# Designing a minibinder against a GIY-YIG nuclease family protein

A phenylalanine sits on a loop at the centre of this binding site, with a glycine on one side and a tyrosine and a proline on the other. The target is a GIY-YIG nuclease family protein from Eubacteriales, possibly just one domain of it, and the binder is a 71-residue design with three helices. All structures and binding outcomes here come from computation, with nothing measured.

Target sequence: MTERQKQLRDAYKAMKPPMGVYIFECLPTGKAYLGAAQDLRGRMNGTRFKLESGFYPCKSLLADWKQYGSEQFRIEVLETLAYDEKDEARTDYREDLEALRDLIAERYPEHEFLRT

Starting binder: MSEKYREEAFEDLEEWLEENPGLSVKEVIEEMLDDIEKKIKKYKNSPGGEPYYNFFVEIRKILKEELKKYQ

Structure prediction before any mutation:
């Protein structure tokens, strides 16, 4: 591993990317696919990559994606979750993210959760 | 880079297990590999398909290794 590679890796680990809850809403059906992620951009981009490739485990979302196409989806961040300022060493926010996702899900009568 | 694909493969496996609660881990891996083989064939030498092909080749390696634990 080069010194430059180590520096880039260390900078990435020190990053605090926006985290929170996101949606892939199929507009023709009104079905909301809700997810929570500690790296929203990475998760949403990765999900789009896998859906476009045709390889994604949520059969409902993949079927809707294939039937209606990406242009018929509302894909956006619904709410961000702030990092714990009092514990800068904390690296795991899964429980907090899932609690926020569950609260937001009350707004969507027809929804399905994507893996956190 | 191999670490990234490994992390991605196990995240995908966990998602596929959650979506298929009636299947064993072995059965889920086998189902994923069957689909992955089709995707590799689809994207091999396909214009614009190289990122997908590379992704699936790496995920296949990792899942085949994991499958050995269930033989």
């Amino acid at each position: 591993m080069t010194e430059r590679q180590k520096q880039l890796r260390d900078a990435y680990k020190a990053m605090k990317p926006p985290m929170g809850v996101y949606i892939f809403e199929c507009l023709p059906t009104g079905k909301a696919y809700l997810g929570a992620a500690q790296d929203l951009r990475g998760r949403m981009n990765g999900t789009r990559f896998k859906l476009e490739s045709g390889f994604y485990p949520c059969k409902s979302l993949l079927a809707d994606w294939k039937q209606y196409g990406s242009e018929q989806f509302r894909i956006e961040v619904l709410e961000t979750l702030a990092y714990d300022e009092k514990d800068e060493a904390r690296t795991d926010y899964r429980e907090d993210l899932e609690a926020l996702r569950d609260l937001i899900a009350e707004r969507y009568p027809e929804h399905e959760f994507l893996r956190t | 880079m191999s670490e990234k694909y490994r992390e991605e493969a196990f995240e995908d496996l966990e998602e596929w297990l959650e979506e298929n609660p009636g299947l064993s881990v072995k059965e889920v891996i086998e189902e994923m590999l069957d689909d992955i083989e089709k995707k590799i064939k689809k994207y091999k030498n396909s214009p614009g398909g190289e990122p997908y092909y590379n992704f699936f080749v790496e995920i296949r390696k990792i899942l085949k290794e994991e499958l050995k634990k269930y033989q």

In the starting model, the binder's Trp16, Ile36 and Phe56 gather around that phenylalanine, the target's Phe55. Acidic residues on the binder's first helix pair with the target's Lys50 and Arg115, while its third helix covers the target's Phe49 and Ser53. Every mutation is made in the binder, and each mutant is built from and compared with the best design so far.

## 1. What happens on changing glutamate 19 to aspartate?

The result is a large predicted loss. On the first helix, Glu19 rests against the target's Pro57 and Cys58, near the like charge of the target's Glu112. With aspartate, the binder cannot be placed with confidence. The charge is unchanged, so shorter reach may be the problem.

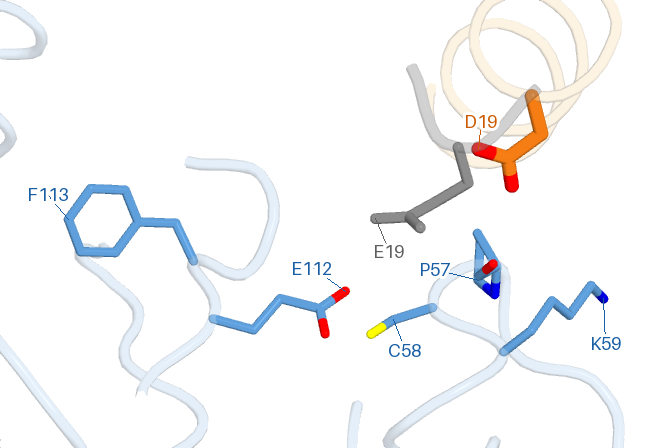
Glutamate 19 to aspartate near the target's Pro57, Cys58 and Glu112, with the old side chain gray, the new one orange and target residues blue. Dashes in these pictures mark polar contacts in a single prediction; the text counts only contacts that most of the models share.

## 2. What about asparagine 20 to histidine with aspartate 35 to glutamate?

This pair is expected to hurt badly. The binder's Asn20, in a loop, only grazes the target's Lys59, and Asp35, on the second helix, only grazes the target's Gly54 and Phe55. The mutant has no reliable binding position. Such light contacts do not explain the loss, and neither mutation can be singled out.

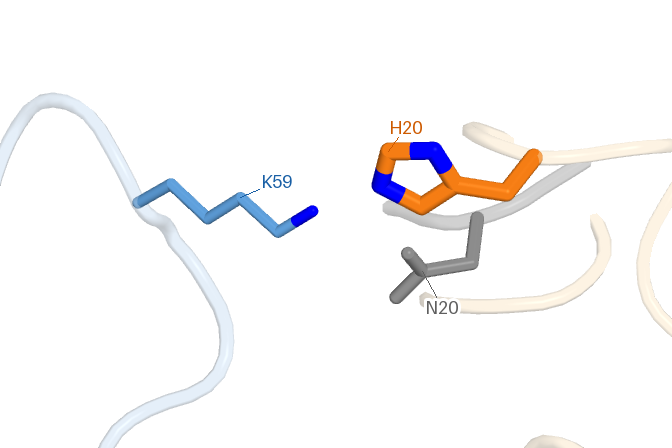
Asparagine 20 to histidine near the target's Lys59, with the mutant overlaid on the earlier design's pose.

## 3. How does changing tryptophan 16 to valine work out?

It brings a predicted loss. From the first helix, Trp16 spans the target's Phe55, Tyr56 and Pro57, whereas valine reaches only the proline. The binder's Ile36 also loses its hold on the target's Phe55, and Glu19 leaves the target's Pro57. A broad ring probably covers this run of nonpolar side chains in a way that a small branched group cannot.

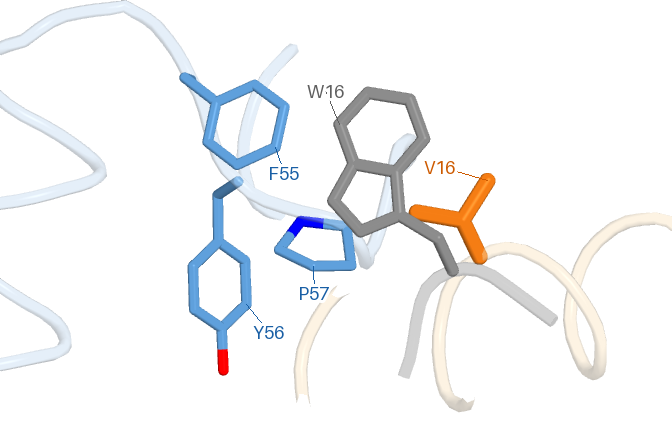
Tryptophan 16 to valine beside the target's Phe55, Tyr56 and Pro57.

## 4. What follows from changing lysine 39 to alanine?

A large gain is predicted, and this mutant becomes the best design so far. Lys39, on the second helix, lies against the target's Gly54, while alanine just brushes the target's Ser53.

The contacts around it rearrange. The binder's Asp12 and Met32 now pack against the target's Phe55, and Lys42 forms a hydrogen bond to the backbone of the target's Glu52, though some contacts with the target's Lys50 and Ser53 go. Removing a long side chain may let the helix settle closer to the loop.

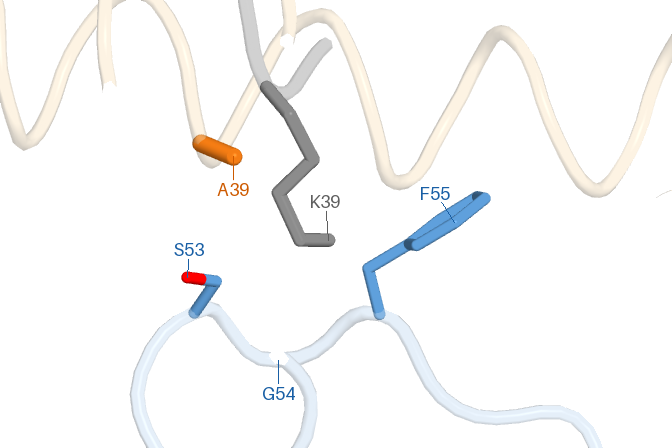
Lysine 39 to alanine beside the target's Ser53, Gly54 and Phe55.

## 5. What comes of changing aspartate 12 to glutamine?

This is expected to hurt. Asp12, on the first helix, forms a salt bridge with the target's Lys50 and packs against the target's Phe55. Glutamine touches both but has no charge to pair with the lysine, which is the likely cost.

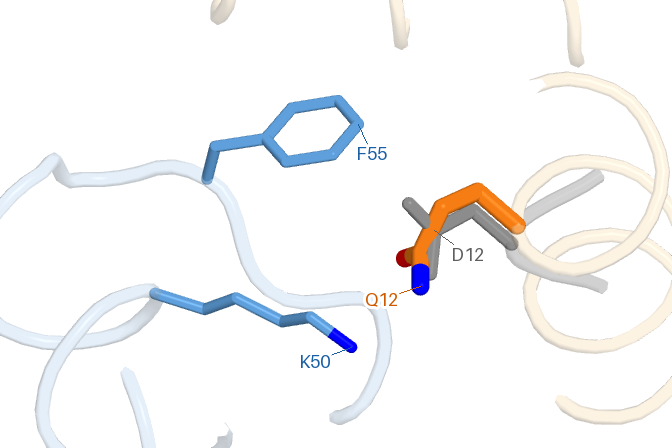
Aspartate 12 to glutamine beside the target's Lys50 and Phe55.

## 6. How does the binder respond to changing phenylalanine 56 to leucine?

The predicted loss is large. From the third helix, the binder's Phe56 contacts the target's Phe49, Ser53 and Phe55. Leucine hardly reaches the last of these, and the binder shifts, giving up first-helix contacts with the target's Phe55, Pro57 and Arg115. Being hydrophobic is apparently not enough here, and the ring's size and flat shape may help seat the whole binder.

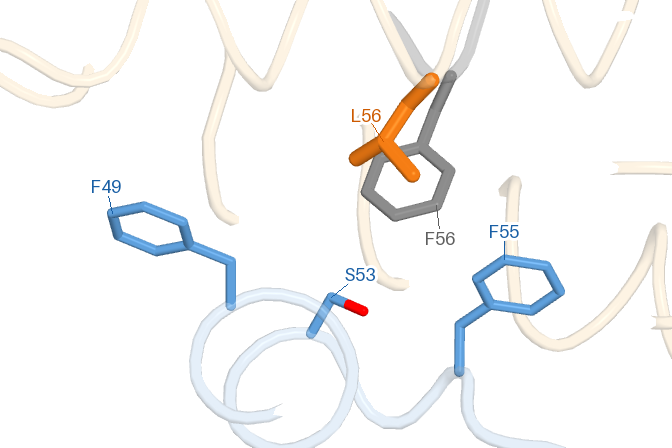
Phenylalanine 56 to leucine among the target's Phe49, Ser53 and Phe55.

## 7. What about isoleucine 36 to methionine with tyrosine 43 to arginine?

Together they give a large predicted loss. Both lie on the second helix. Methionine packs against the target's Phe55, as isoleucine does. Arginine keeps a hydrogen bond to the target's Ser53 but trades the tyrosine's packing on that serine for contact with the target's Phe49. The binder's Asp12 also leaves the target's Phe55. These modest changes neither explain the size of the loss nor show which mutation causes it.

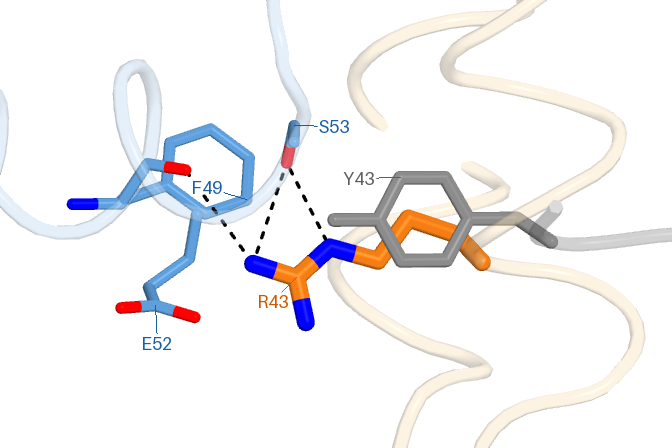
Tyrosine 43 to arginine near the target's Phe49, Glu52 and Ser53.

## 8. What happens on changing glutamate 15 to leucine?

Predicted binding is about the same, so the best design so far keeps Glu15. Either side chain extends from the first helix to pack against the target's Pro57 and Arg115. That contact does not seem to need a charge.

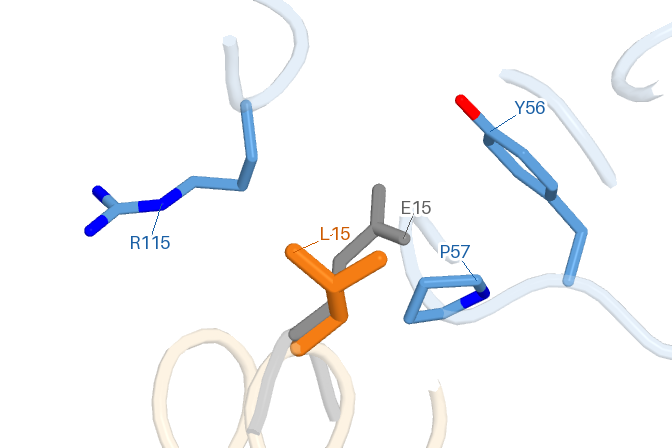
Glutamate 15 to leucine near the target's Tyr56, Pro57 and Arg115.

## 9. How does changing glutamate 19 to lysine work out?

It is expected to hurt severely. Glu19 sits against the target's Pro57 and close to the target's Glu112, so a positive charge might look like a good match. Yet the lysine mutant has no dependable pose. With aspartate and lysine both faring poorly, neither charge nor length alone accounts for this position.

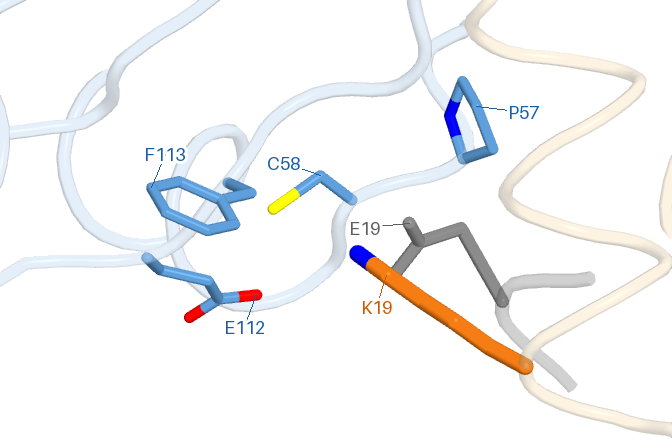
Glutamate 19 to lysine near the target's Pro57, Cys58 and Glu112, with the mutant overlaid on the earlier design's pose.

## 10. What follows from changing glutamate 18 to alanine?

No clear change is predicted, and the mutation is not carried forward. Glu18, on the first helix, packs and forms a salt bridge with the target's Arg115, while alanine makes no lasting contact. The pairing may be worth little because water competes well for charges at an interface's edge.

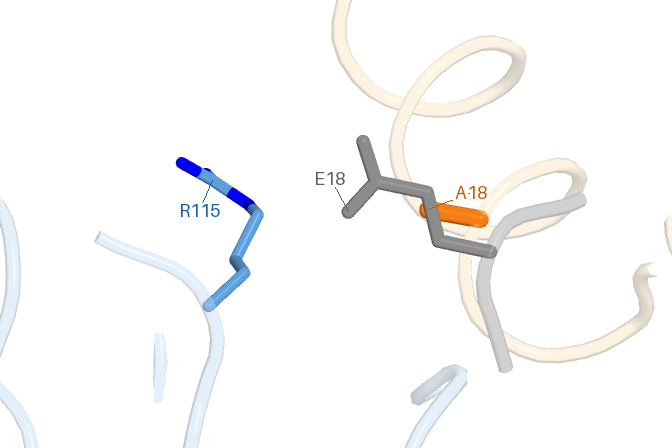
Glutamate 18 to alanine near the target's Arg115.

## 11. What about isoleucine 36 to tyrosine with tyrosine 52 to alanine?

A large predicted loss follows. Before the mutations, the binder's Ile36 packs against the target's Phe55, and Tyr52, on the third helix, against the target's Phe49. Afterwards, the binder's placement is uncertain. A tyrosine at 36 could crowd the central phenylalanine, but this mutant cannot separate that from the loss of the ring at 52.

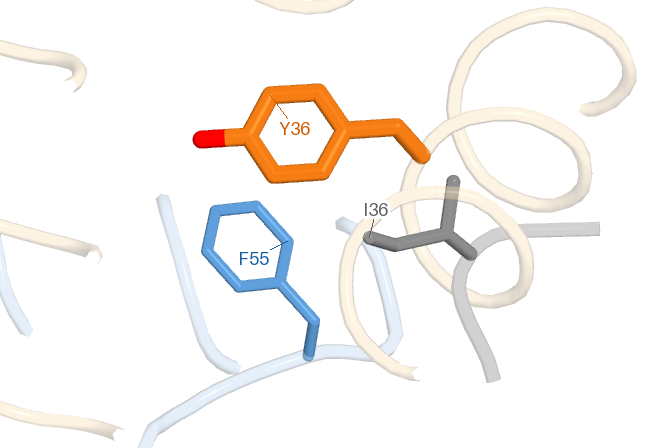
Isoleucine 36 to tyrosine beside the target's Phe55.

## 12. What comes of changing glutamate 19 to tyrosine?

This is expected to help, and the mutant is now the best design so far. Where glutamate packs only against the target's Pro57, tyrosine also reaches the target's Cys58, Leu114 and Arg115, and forms a hydrogen bond to that arginine's backbone. The binder's Glu14 loses its packing with the same arginine.

The position seems to suit a large, uncharged ring with a polar tip. Unlike glutamate, aspartate or lysine, tyrosine offers a broad face to the proline and leucine.

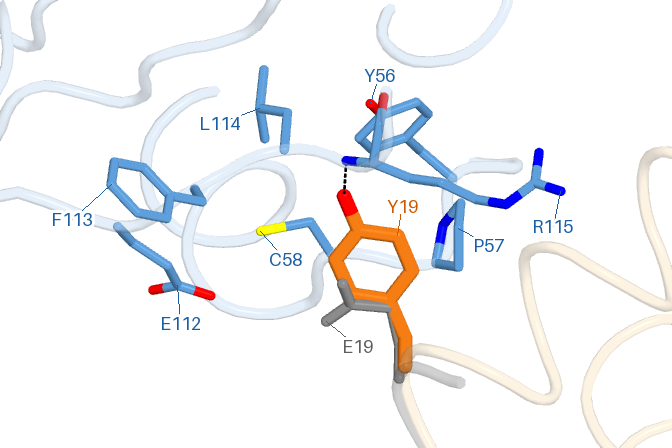
Glutamate 19 to tyrosine among the target's Pro57, Cys58, Leu114 and Arg115.

## 13. What about tyrosine 52 to leucine with phenylalanine 56 to serine?

The combination is a predicted loss. Leucine keeps the tyrosine's contact with the target's Phe49 and adds the target's Glu52 and Ser53. Serine, however, holds none of the phenylalanine's contacts. The binder's Phe55 and Ile59 move onto the target's Phe55, while Lys42 and Tyr43 lose their earlier hydrogen bonds, with Tyr43 finding another to the backbone of the target's Glu52.

Losing the ring at 56 is the likelier cause, since leucine there is expected to hurt on its own. This mutant does not isolate it, though.

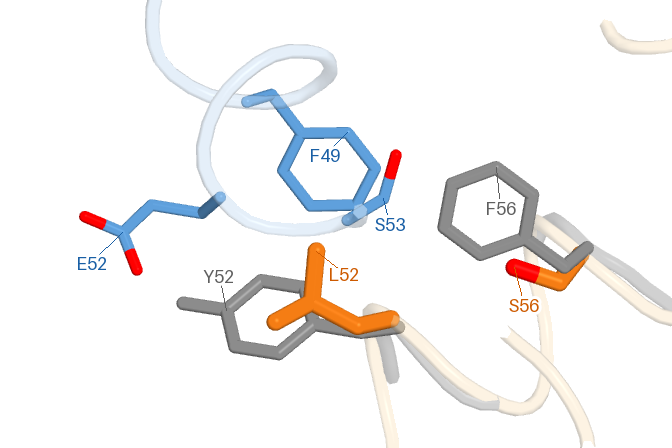
Tyrosine 52 to leucine and phenylalanine 56 to serine near the target's Phe49, Glu52 and Ser53, with the old binder overlaid on the new pose.

## 14. What about aspartate 35 to alanine with tyrosine 52 to alanine?

The pair gives a predicted gain, and both mutations join the best design so far. Ala35 still packs against the target's Phe55. The aspartate's salt bridge with the target's Lys59 is gone, but the binder's Glu31 forms one instead. Ala52 stays in contact with the target's Phe49.

A methyl group may suit the central phenylalanine better than a carboxylate does, although the credit cannot be divided. Alanine at 52 is evidently tolerated here, which casts more suspicion on tyrosine at 36 in mutant 11.

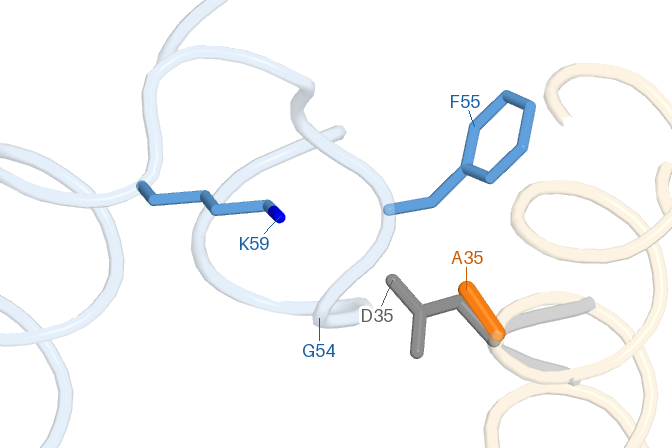
Aspartate 35 to alanine near the target's Gly54, Phe55 and Lys59.

## 15. What happens on changing glutamate 31 to glycine?

The prediction is essentially unchanged, and Glu31 stays. Glycine removes this second-helix salt bridge with the target's Lys59, and the binder's Glu15 also loses a salt bridge it has formed with the target's Lys50. Neither pairing appears to contribute much.

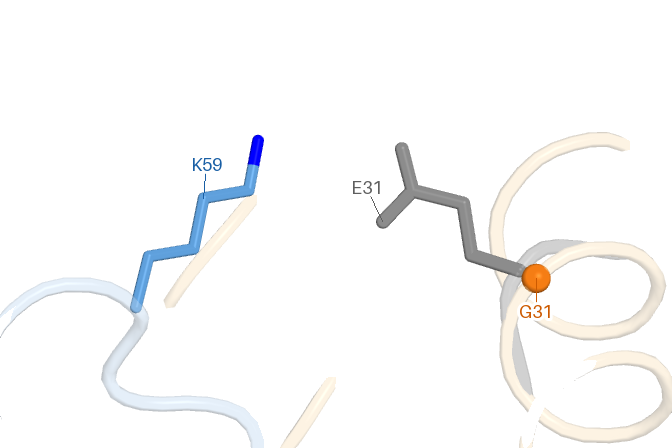
Glutamate 31 to glycine near the target's Lys59.

## 16. What follows from changing glutamate 15 to aspartate?

It is expected neither to help nor to hurt, so glutamate is retained. The shorter side chain gives up the target's Lys50 and Pro57, but still packs against the target's Arg115 and now forms a salt bridge with it. Together with the leucine mutant, this suggests a forgiving position.

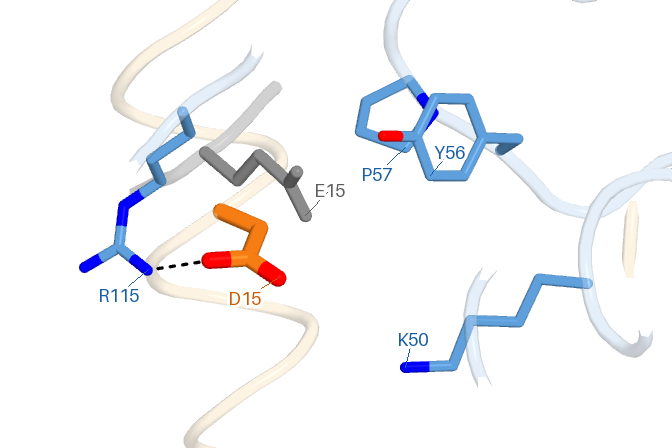
Glutamate 15 to aspartate near the target's Lys50, Pro57 and Arg115.

## 17. How does changing alanine 39 to glutamate work out?

It produces a large predicted loss. Alanine only skims the target's Ser53, whereas glutamate lies against the target's Gly54, as lysine does in the starting design. The binder's Tyr43 loses its hydrogen bond and packing with that serine, and Ala52 leaves the target's Phe49. Long side chains of either charge fare worse than alanine here, which points to a lack of room.

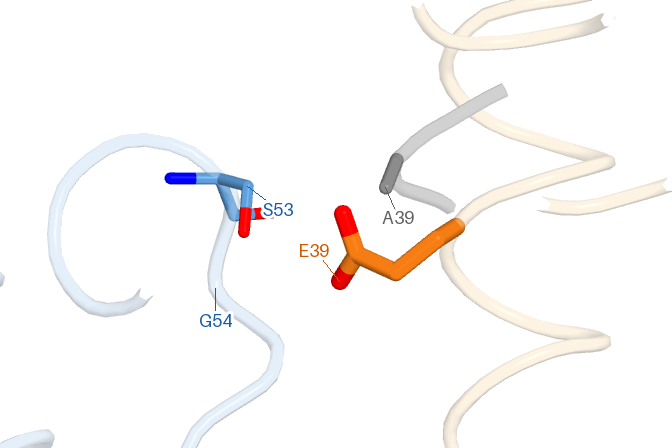
Alanine 39 to glutamate beside the target's Ser53 and Gly54.

## What does this target want from a binder?

The best design overall is mutant 14, which carries glutamate 19 to tyrosine, aspartate 35 to alanine, lysine 39 to alanine and tyrosine 52 to alanine. It shows a large predicted gain over the start, and its interface is modelled with confidence.

Final binder: MSEKYREEAFEDLEEWLEYNPGLSVKEVIEEMLDAIEKAIKKYKNSPGGEPAYNFFVEIRKILKEELKKYQ

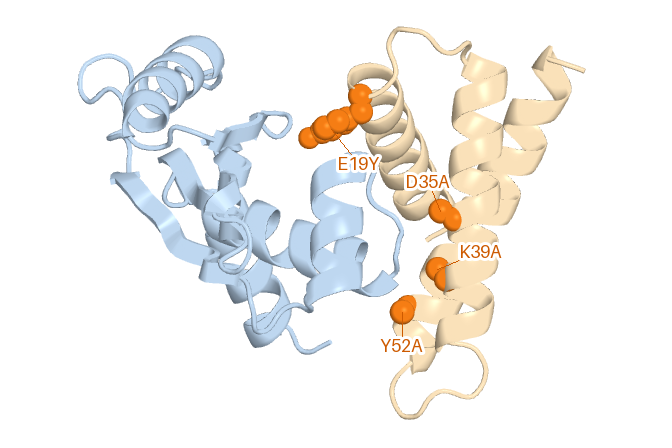
The final complex, with the target pale blue, the binder pale orange and side chains that differ from the start as orange spheres.

The predictions favor aromatic rings at three binder positions: Trp16 across the target's Phe55, Tyr56 and Pro57; Phe56 against the target's Phe49, Ser53 and Phe55; and Tyr19 between the target's Pro57 and Leu114. They also favor a small side chain at binder position 39, beside the target's Ser53 and Gly54, and an acid at position 12 to meet the target's Lys50.

The binder's Met32, Ala35 and Ile36 complete a nonpolar surround for the target's Phe55, while Tyr43 bonds to the target's Ser53 and Ala52 meets the target's Phe49. These positions are not tested singly, so their individual needs are less certain. Binder positions 15, 18 and 31 tolerate the mutations tried, and their salt bridges appear dispensable.

The predictions argue against shrinking the rings at 16 and 56, putting a charge at 19, neutralizing 12, or placing a long side chain at 39. Extra bulk at 36 is also suspect.